Nanobody substitutions against the toxin RelE

The target is the bacterial addiction module toxin RelE.

Target sequence: MNHKADPPRRYRIHPSNRYERDIGKLKKSGANLQKLEWVIDALVAGKVLPDRYKDHELRGILKGIRECHIAPDWLLMYRKDNQKLILLLVRTGSHRDVLGIE

Starting nanobody, numbered sequentially along the chain: QLQLQESGPGLVKPSETLSLTCTVSGGSVSDDDYIWGWIRQPPGKGLEWIGHIFKGGSTYYNPSLENRVTISVDTSKNQFSLKLSSVTAADTAVYYCARVPLTLSTPERIDVRGQGTLVTVSS

In silico complex, binder last:
């Protein structure tokens, strides 16, 4: 067991290429990223998000990926890798942007 | 057009390791818009997910199997693979590799699946 108290977890951020594209779209639309940045900072620090963010794990084959609501129609998909201490940022944006109209 | 093809031995002895490879053609295993996974269907039962891998090597495995499962990617061959150790008769199933698109707020179904390969665990 540890010789000293466990430190708070601190994750390194790893954005996916798709997340980077999602961010680009949000910036072009003039979105205020402060709310998103706050949530990411909390996740990096290993904090539990307040209930209003509706943070939950996805089901089925997507199990292991989590989703939370930055705002009513603004979502963040992420995954914490607790062995490598990586916060993988998967996607972010509105429900419409996610549907990726084919 | 994207296609997935499973390959590997169809017969595995108890206590040994089941090893399958999925070859991706018409696309890239490195595409961040997707996760790459394995599912199986035991005889007379529904589909059971085994696990998935995301670009960069981040894996997630079904907790009931996680101590026995390894999923990996070989980007140079455009393949991903499954190893399931210490198999028993309960691991007999049709095994499928799958591509799953990442979407927000809506569970997505598998958008491309291989034809499946039967693996029988028998002495």
């Amino acid at each position: 067991m540890n010789h000293k108290a466990d430190p708070p977890r601190r994750y390194r951020i790893h954005p996916s290429n798709r997340y980077e594209r999602d961010i680009g779209k949000l910036k072009k639309s003039g979105a205020n990223l402060q709310k998103l940045e706050w949530v990411i900072d909390a996740l990096v620090a290993g904090k539990v998000l307040p209930d209003r963010y509706k943070d939950h794990e996805l089901r089925g084959i997507l199990k292991g990926i989590r989703e939370c609501h930055i705002a009513p129609d603004w979502l963040l998909m992420y995954r914490k890798d607790n062995q490598k201490l990586i916060l993988l940022l998967v996607r972010t944006g509105s429900h419409r942007d996610v549907l990726g109209i084919e | 057009q994207l296609q997935l093809q499973e390959s590997g031995p169809g017969l595995v002895k108890p206590s040994e390791t089941l090893s399958l490879t999925c070859t991706v053609s018409g696309g890239s295993v490195s595409d961040d818009d997707y996760i790459w996974g394995w599912i199986r269907q035991p005889p007379g039962k529904g589909l059971e997910w085994i696990g998935h891998i995301f670009k960069g090597g981040s894996t997630y495995y079904n907790p009931s199997l996680e101590n026995r499962v390894t999923i990996s990617v070989d980007t140079s061959k455009n393949q991903f693979s499954l190893k399931l150790s210490s198999v028993t008769a309960a691991d007999t199933a049709v095994y499928y590799c799958a591509r799953v698109p990442l979407t927000l707020s809506t569970p997505e179904r598998i958008d491309v699946r291989g034809q499946g390969t039967l693996v029988t665990v028998s002495s």

None of these binders has been made or tested; all structures and binding outcomes are predictions.

Round 1. The model says L104D, in CDR3, greatly weakens the interface. In the starting design, our first baseline, Leu104 lies against target Leu75, Met77, Arg91, Thr92, Gly93 and Val98. The aspartate variant cannot be placed reliably, plausibly because a carboxylate is costly to bury in this largely nonpolar patch.

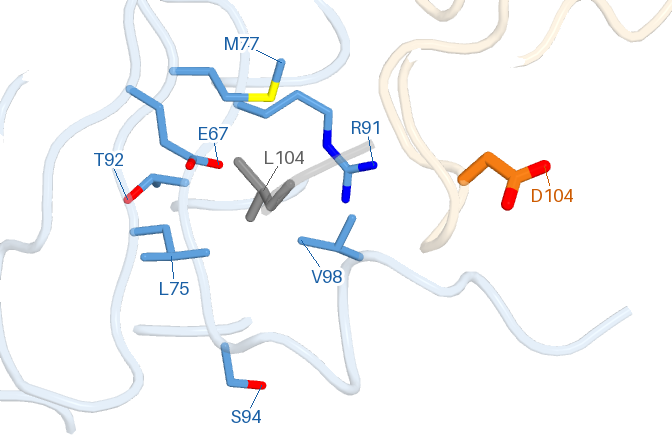
L104D laid onto the earlier pose near target Leu75, Met77 and Val98, with the old side chain gray, the new one orange and target residues blue. These views use one predicted model apiece and draw its polar contacts as dashes; the description keeps to bonds found in a majority of the models.

Round 2. In terms of predicted binding, L104Y is a step backward from the baseline. The pose is again uncertain, so there are no new contacts to read. Tyrosine has ample nonpolar surface, but its ring may be too bulky for the site. Leu104 stays.

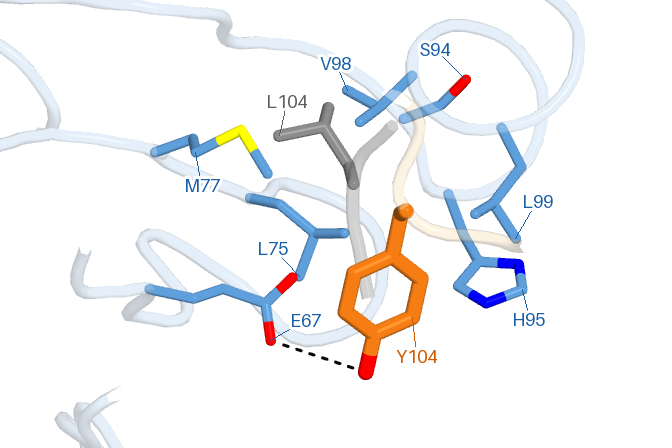
L104Y with target Leu75, Met77, His95 and Val98.

Round 3. Variant S105R, in CDR3, has lower predicted affinity than the baseline. Ser105 hydrogen-bonds to target Glu67 through both backbone and side chain. Arginine could in principle pair with that glutamate, yet no dependable pose emerges, suggesting too little room for a long side chain. The substitution is dropped.

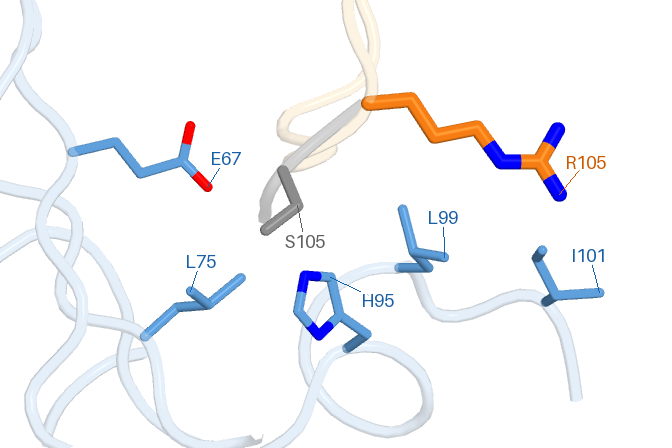
S105R with target Glu67, His95 and Leu99.

Round 4. K55F, in CDR2, is computed to be favorable. Lys55 only grazes target Asn17, whereas Phe55 rests against target His14, Ser16, Leu88 and Val90. Nearby, binder Phe54 gains contact with target Ile65 and Arg79, and binder Ser58 gains a hydrogen bond to target Asp81. The ring probably covers strand surface that lysine leaves unused. K55F joins the baseline.

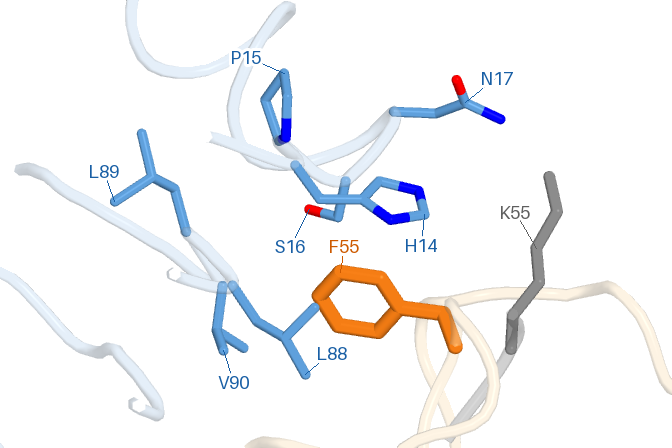
K55F with target His14, Ser16, Leu88 and Val90.

Round 5. According to the model, F54R in CDR2 weakens the interface severely. Phe54 sits against target Ile65, Arg79 and Leu88, while the arginine variant finds no convincing arrangement. Lost nonpolar contact and a positive charge beside target Arg79 are likely causes. The baseline is unchanged.

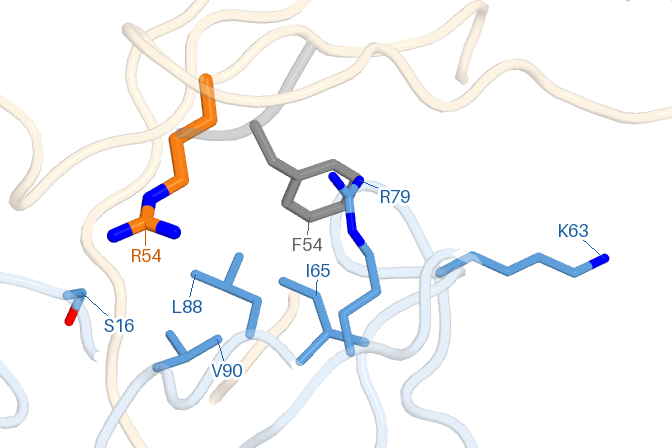
F54R with target Ile65, Arg79 and Leu88.

Round 6. For predicted binding, S105G is an improvement over the baseline. In this baseline, Ser105 makes a backbone-to-backbone hydrogen bond with target Leu99; the Gly105 backbone bonds to target Glu67 instead. Binder Ile35, Phe54 and Phe55 gain contacts with target Leu62, Val90 and Pro15, respectively. Glycine's small size and flexibility may let the binder seat more closely, consistent with the setback for arginine here. S105G is carried forward.

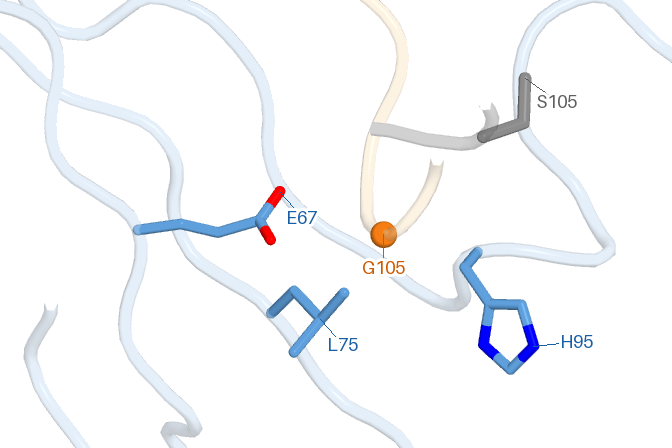
S105G, with the old binder laid onto the new pose, near target Glu67, Leu75 and His95.

Round 7. Variant L102I, in CDR3, lowers computed affinity relative to the baseline. Isoleucine keeps leucine's contacts with target Met77 and Val90 and its backbone hydrogen bond to target Arg91, and also leans on that arginine. In CDR2, however, Gly56 and Ser58 lose their hydrogen bonds to target Lys84 and Asp81. Branching nearer the backbone may shift the binder enough to disturb another loop. Leu102 stays.

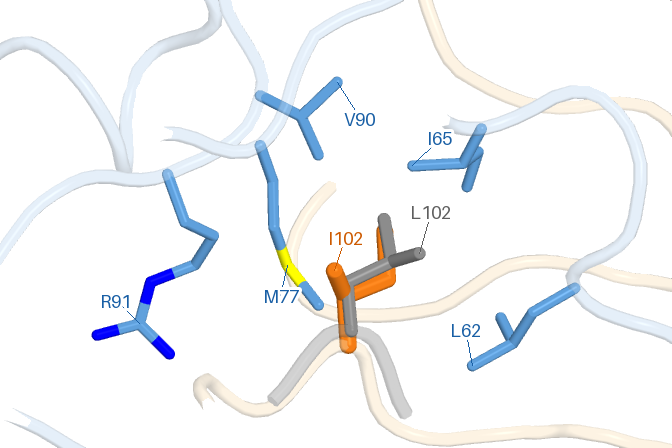
L102I with target Met77, Val90 and Arg91.

Round 8. H52I, in CDR2, is predicted to be unfavorable. His52 hydrogen-bonds to the backbone of target Ile61 and touches target Leu62 and Ile65. Isoleucine, whose side chain cannot form that bond, only rests against Ile61. Binder Phe54, Phe55 and Gly56 also lose contacts, suggesting that histidine helps position the loop. His52 is retained.

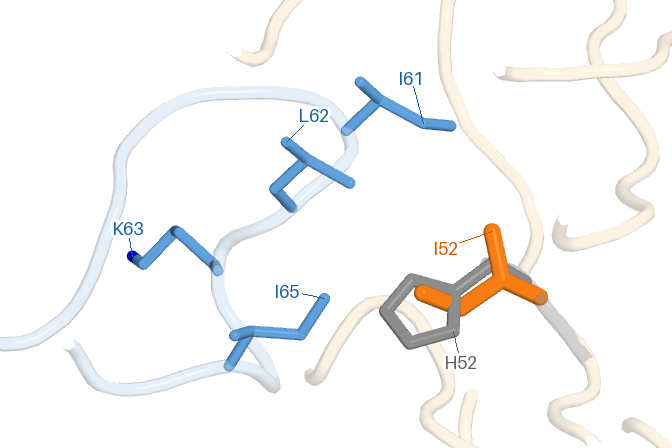
H52I with target Ile61, Leu62 and Ile65.

Round 9. The model says L104P weakens the interface. Proline keeps target Met77 and reaches Val98 and Leu99, but gives up leucine's contacts with target Leu75 and Arg91 through Gly93. The contacts that binder Ile35, Phe54 and Phe55 gained in round 6 also vanish. Proline's short, rigid ring probably reshapes CDR3, and the substitution is dropped.

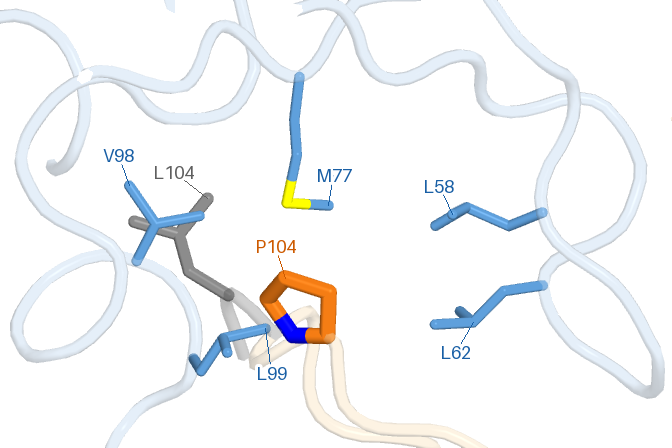
L104P, with the old binder laid onto the new pose, near target Met77, Val98 and Leu99.

Round 10. In modelled binding, L102F is a large step backward from the baseline. Phenylalanine touches target Ile65 and Val90 but loses target Met77 and the backbone hydrogen bond to Arg91. Binder Ile35, Phe54 and Phe55 again shed contacts. Together with round 7, this suggests that the site selects for leucine's shape as well as its hydrophobicity. Leu102 stays.

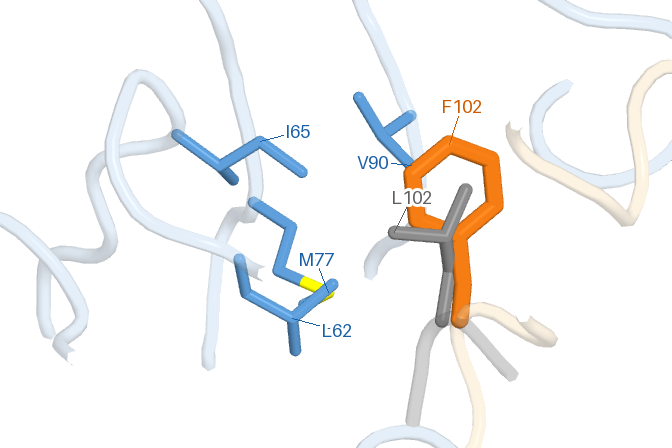
L102F with target Ile65, Met77 and Val90.

Round 11. Variant D33W, in CDR1, has sharply reduced predicted affinity. Asp33 forms salt bridges with Arg18 and Arg21 on a target helix. Tryptophan lies against both arginines but cannot balance their charge, which probably explains much of the drop. Binder Phe54 and Phe55 also lose target Val90 and Pro15. Asp33 is kept.

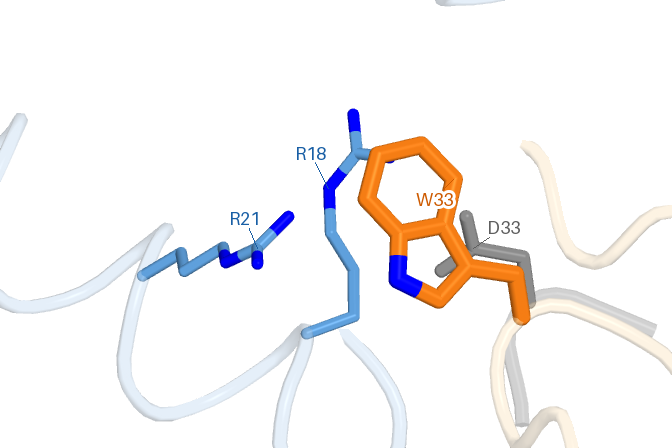
D33W with target Arg18 and Arg21.

Round 12. F54L has a favorable computed effect. Leucine keeps the contacts with target Arg79 and Leu88 but not those with Ile65 and Val90. Target Arg79 changes partners, leaving binder Thr59 and Tyr60 to touch and hydrogen-bond with binder His52. The smaller nonpolar side chain may make room for this arrangement. F54L enters the baseline.

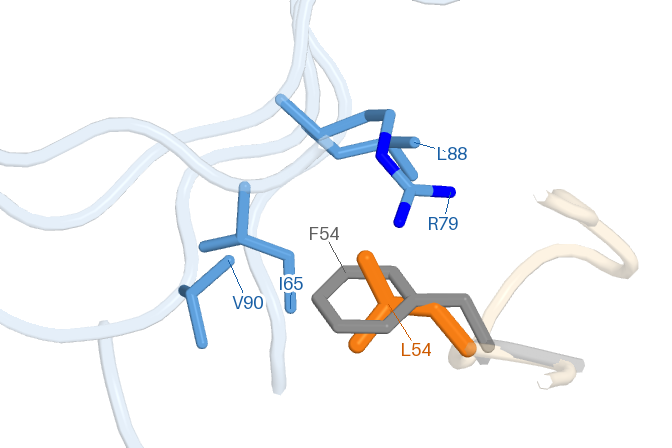
F54L with target Ile65, Arg79, Leu88 and Val90.

Round 13. In the model, G56D in CDR2 weakens the interface. The Gly56 backbone hydrogen-bonds to target Lys84; aspartate loses that bond and merely brushes target His14 and Leu88. Binder Phe55 also loses target His14, Pro15 and Val90. Glycine may permit a turn that holds the neighboring ring in place, and it stays.

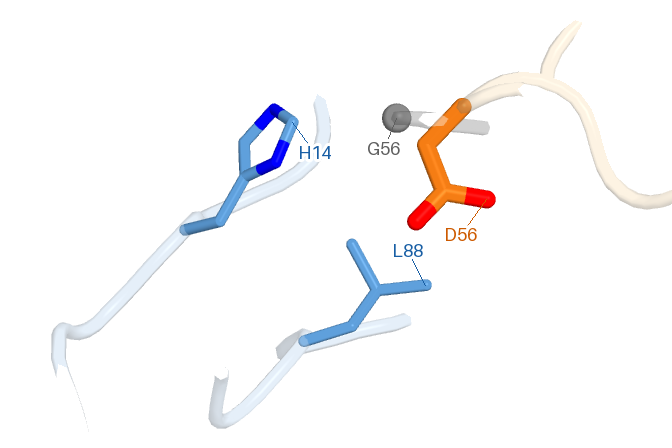
G56D with target His14 and Leu88.

Round 14. In terms of expected binding, L54Y falls far behind the baseline. Tyrosine keeps target Arg79 and Leu88, adds Ile65 and hydrogen-bonds to the backbone of target Lys63. Elsewhere, binder Asp33 loses its salt bridge to target Arg21, and binder Ile35 and Trp49 lose target Leu62 and Gly60. The larger side chain seems to gain locally by displacing the rest of the binder. Leu54 stays.

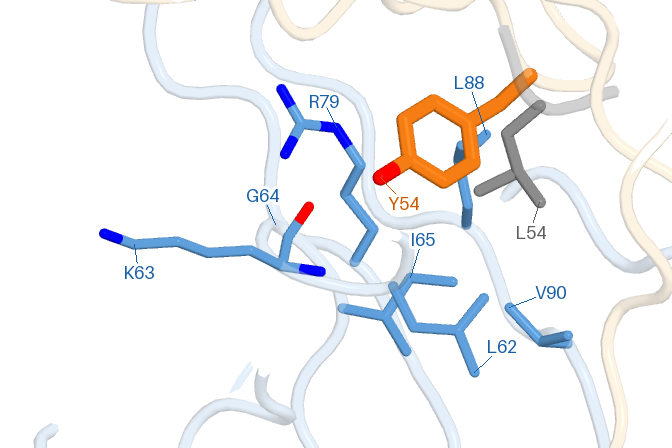
L54Y with target Lys63, Ile65, Arg79 and Leu88.

Round 15. Variant T106M, in CDR3, roughly matches the baseline in predicted affinity. Thr106 has no consistent target contact, while methionine reaches target Leu99. That contact may be too peripheral to matter, and the substitution is not carried forward.

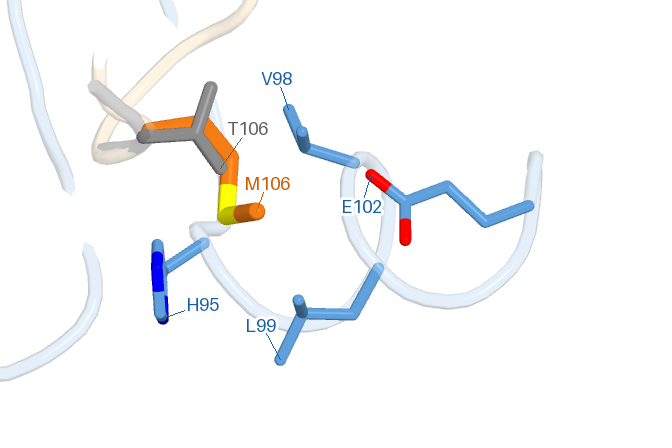
T106M with target His95, Val98 and Leu99.

Round 16. T59Y, in CDR2, has essentially no predicted effect. Thr59 skims target Arg79 and Asp81, and tyrosine skims only Arg79. Binder Ile35 and Leu54 gain nonpolar contacts, while binder Gly56 and Gly57 lose backbone hydrogen bonds to target Lys84. These changes may cancel. The baseline keeps Thr59.

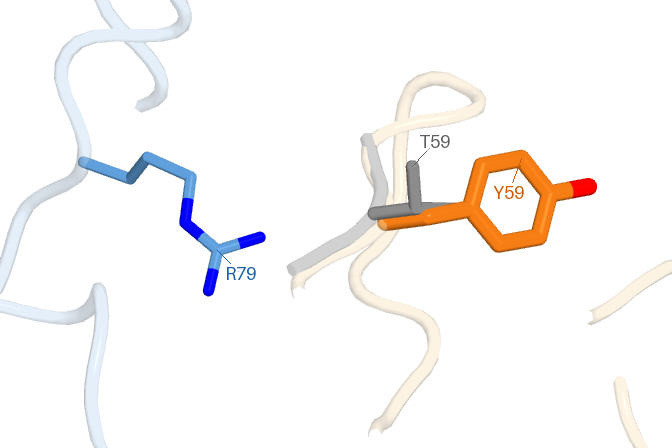
T59Y with target Arg79.

Round 17. The model says L104K weakens the interface. Lysine leaves the patch around target Leu75 and Met77 and makes only glancing contact with target Leu99. Other contacts reshuffle, with both gains and losses in CDR2. As with aspartate, a charge appears poorly suited to this site. Leu104 stays.

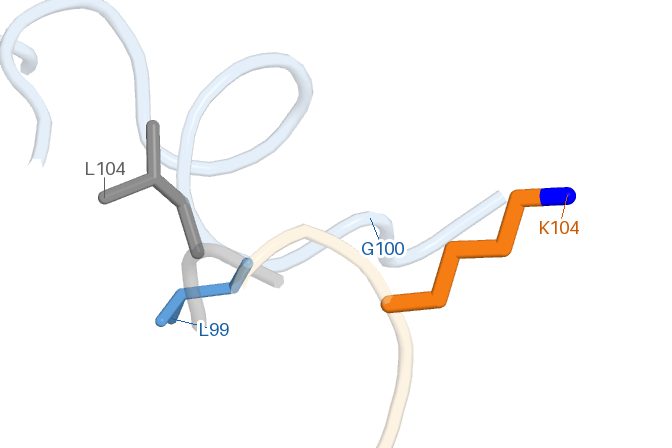
L104K, with the old binder laid onto the new pose, near target Leu99 and Gly100.

Round 18. For predicted binding, F55Q is a step down from the baseline. Phe55 spans target His14 through Ser16 and Leu88 through Val90, whereas glutamine holds no lasting contact. Binder Asp32 also moves from target Ser16 and Asn17 to Arg18 and Arg21. Like lysine, flexible and polar glutamine seems unable to cover this surface. Phe55 is kept.

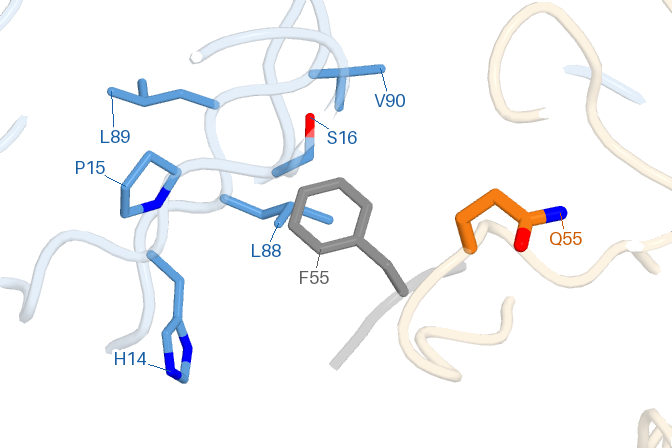
F55Q with target His14, Pro15, Leu88 and Val90.

The best design carries F54L, K55F and S105G, and is predicted to bind far better than the start.

Final sequence: QLQLQESGPGLVKPSETLSLTCTVSGGSVSDDDYIWGWIRQPPGKGLEWIGHILFGGSTYYNPSLENRVTISVDTSKNQFSLKLSSVTAADTAVYYCARVPLTLGTPERIDVRGQGTLVTVSS

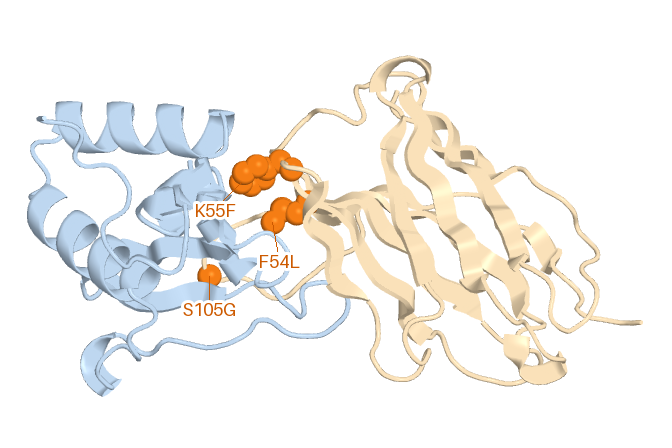
The whole final complex, with the target pale blue, the binder pale orange and side chains that differ from the start as orange spheres.

Against RelE, the predictions favor well-fitted nonpolar side chains on the target's strands. In CDR2, that means phenylalanine at 55 over target His14, Leu88 and Val90, beside a medium-sized leucine at 54. In CDR3, it means leucines at 102 and 104 around target Met77.

They also favor keeping the polar anchors: binder Asp33 facing target Arg18 and Arg21, and binder His52 bonding to target Ile61 and Arg79. Glycine is preferred at binder positions 56 and 105, where the backbone makes the hydrogen bond. Positions 59 and 106 each tolerate the larger residue tried, without benefit.

On the binder, the predictions disfavor charge at 54 or 104, flexible polar residues at 55, tyrosine at 54 or 104, proline at 104, and isoleucine or phenylalanine at 102. A substitution that adds local contacts can still fare worse, so each is best judged across the whole modelled interface.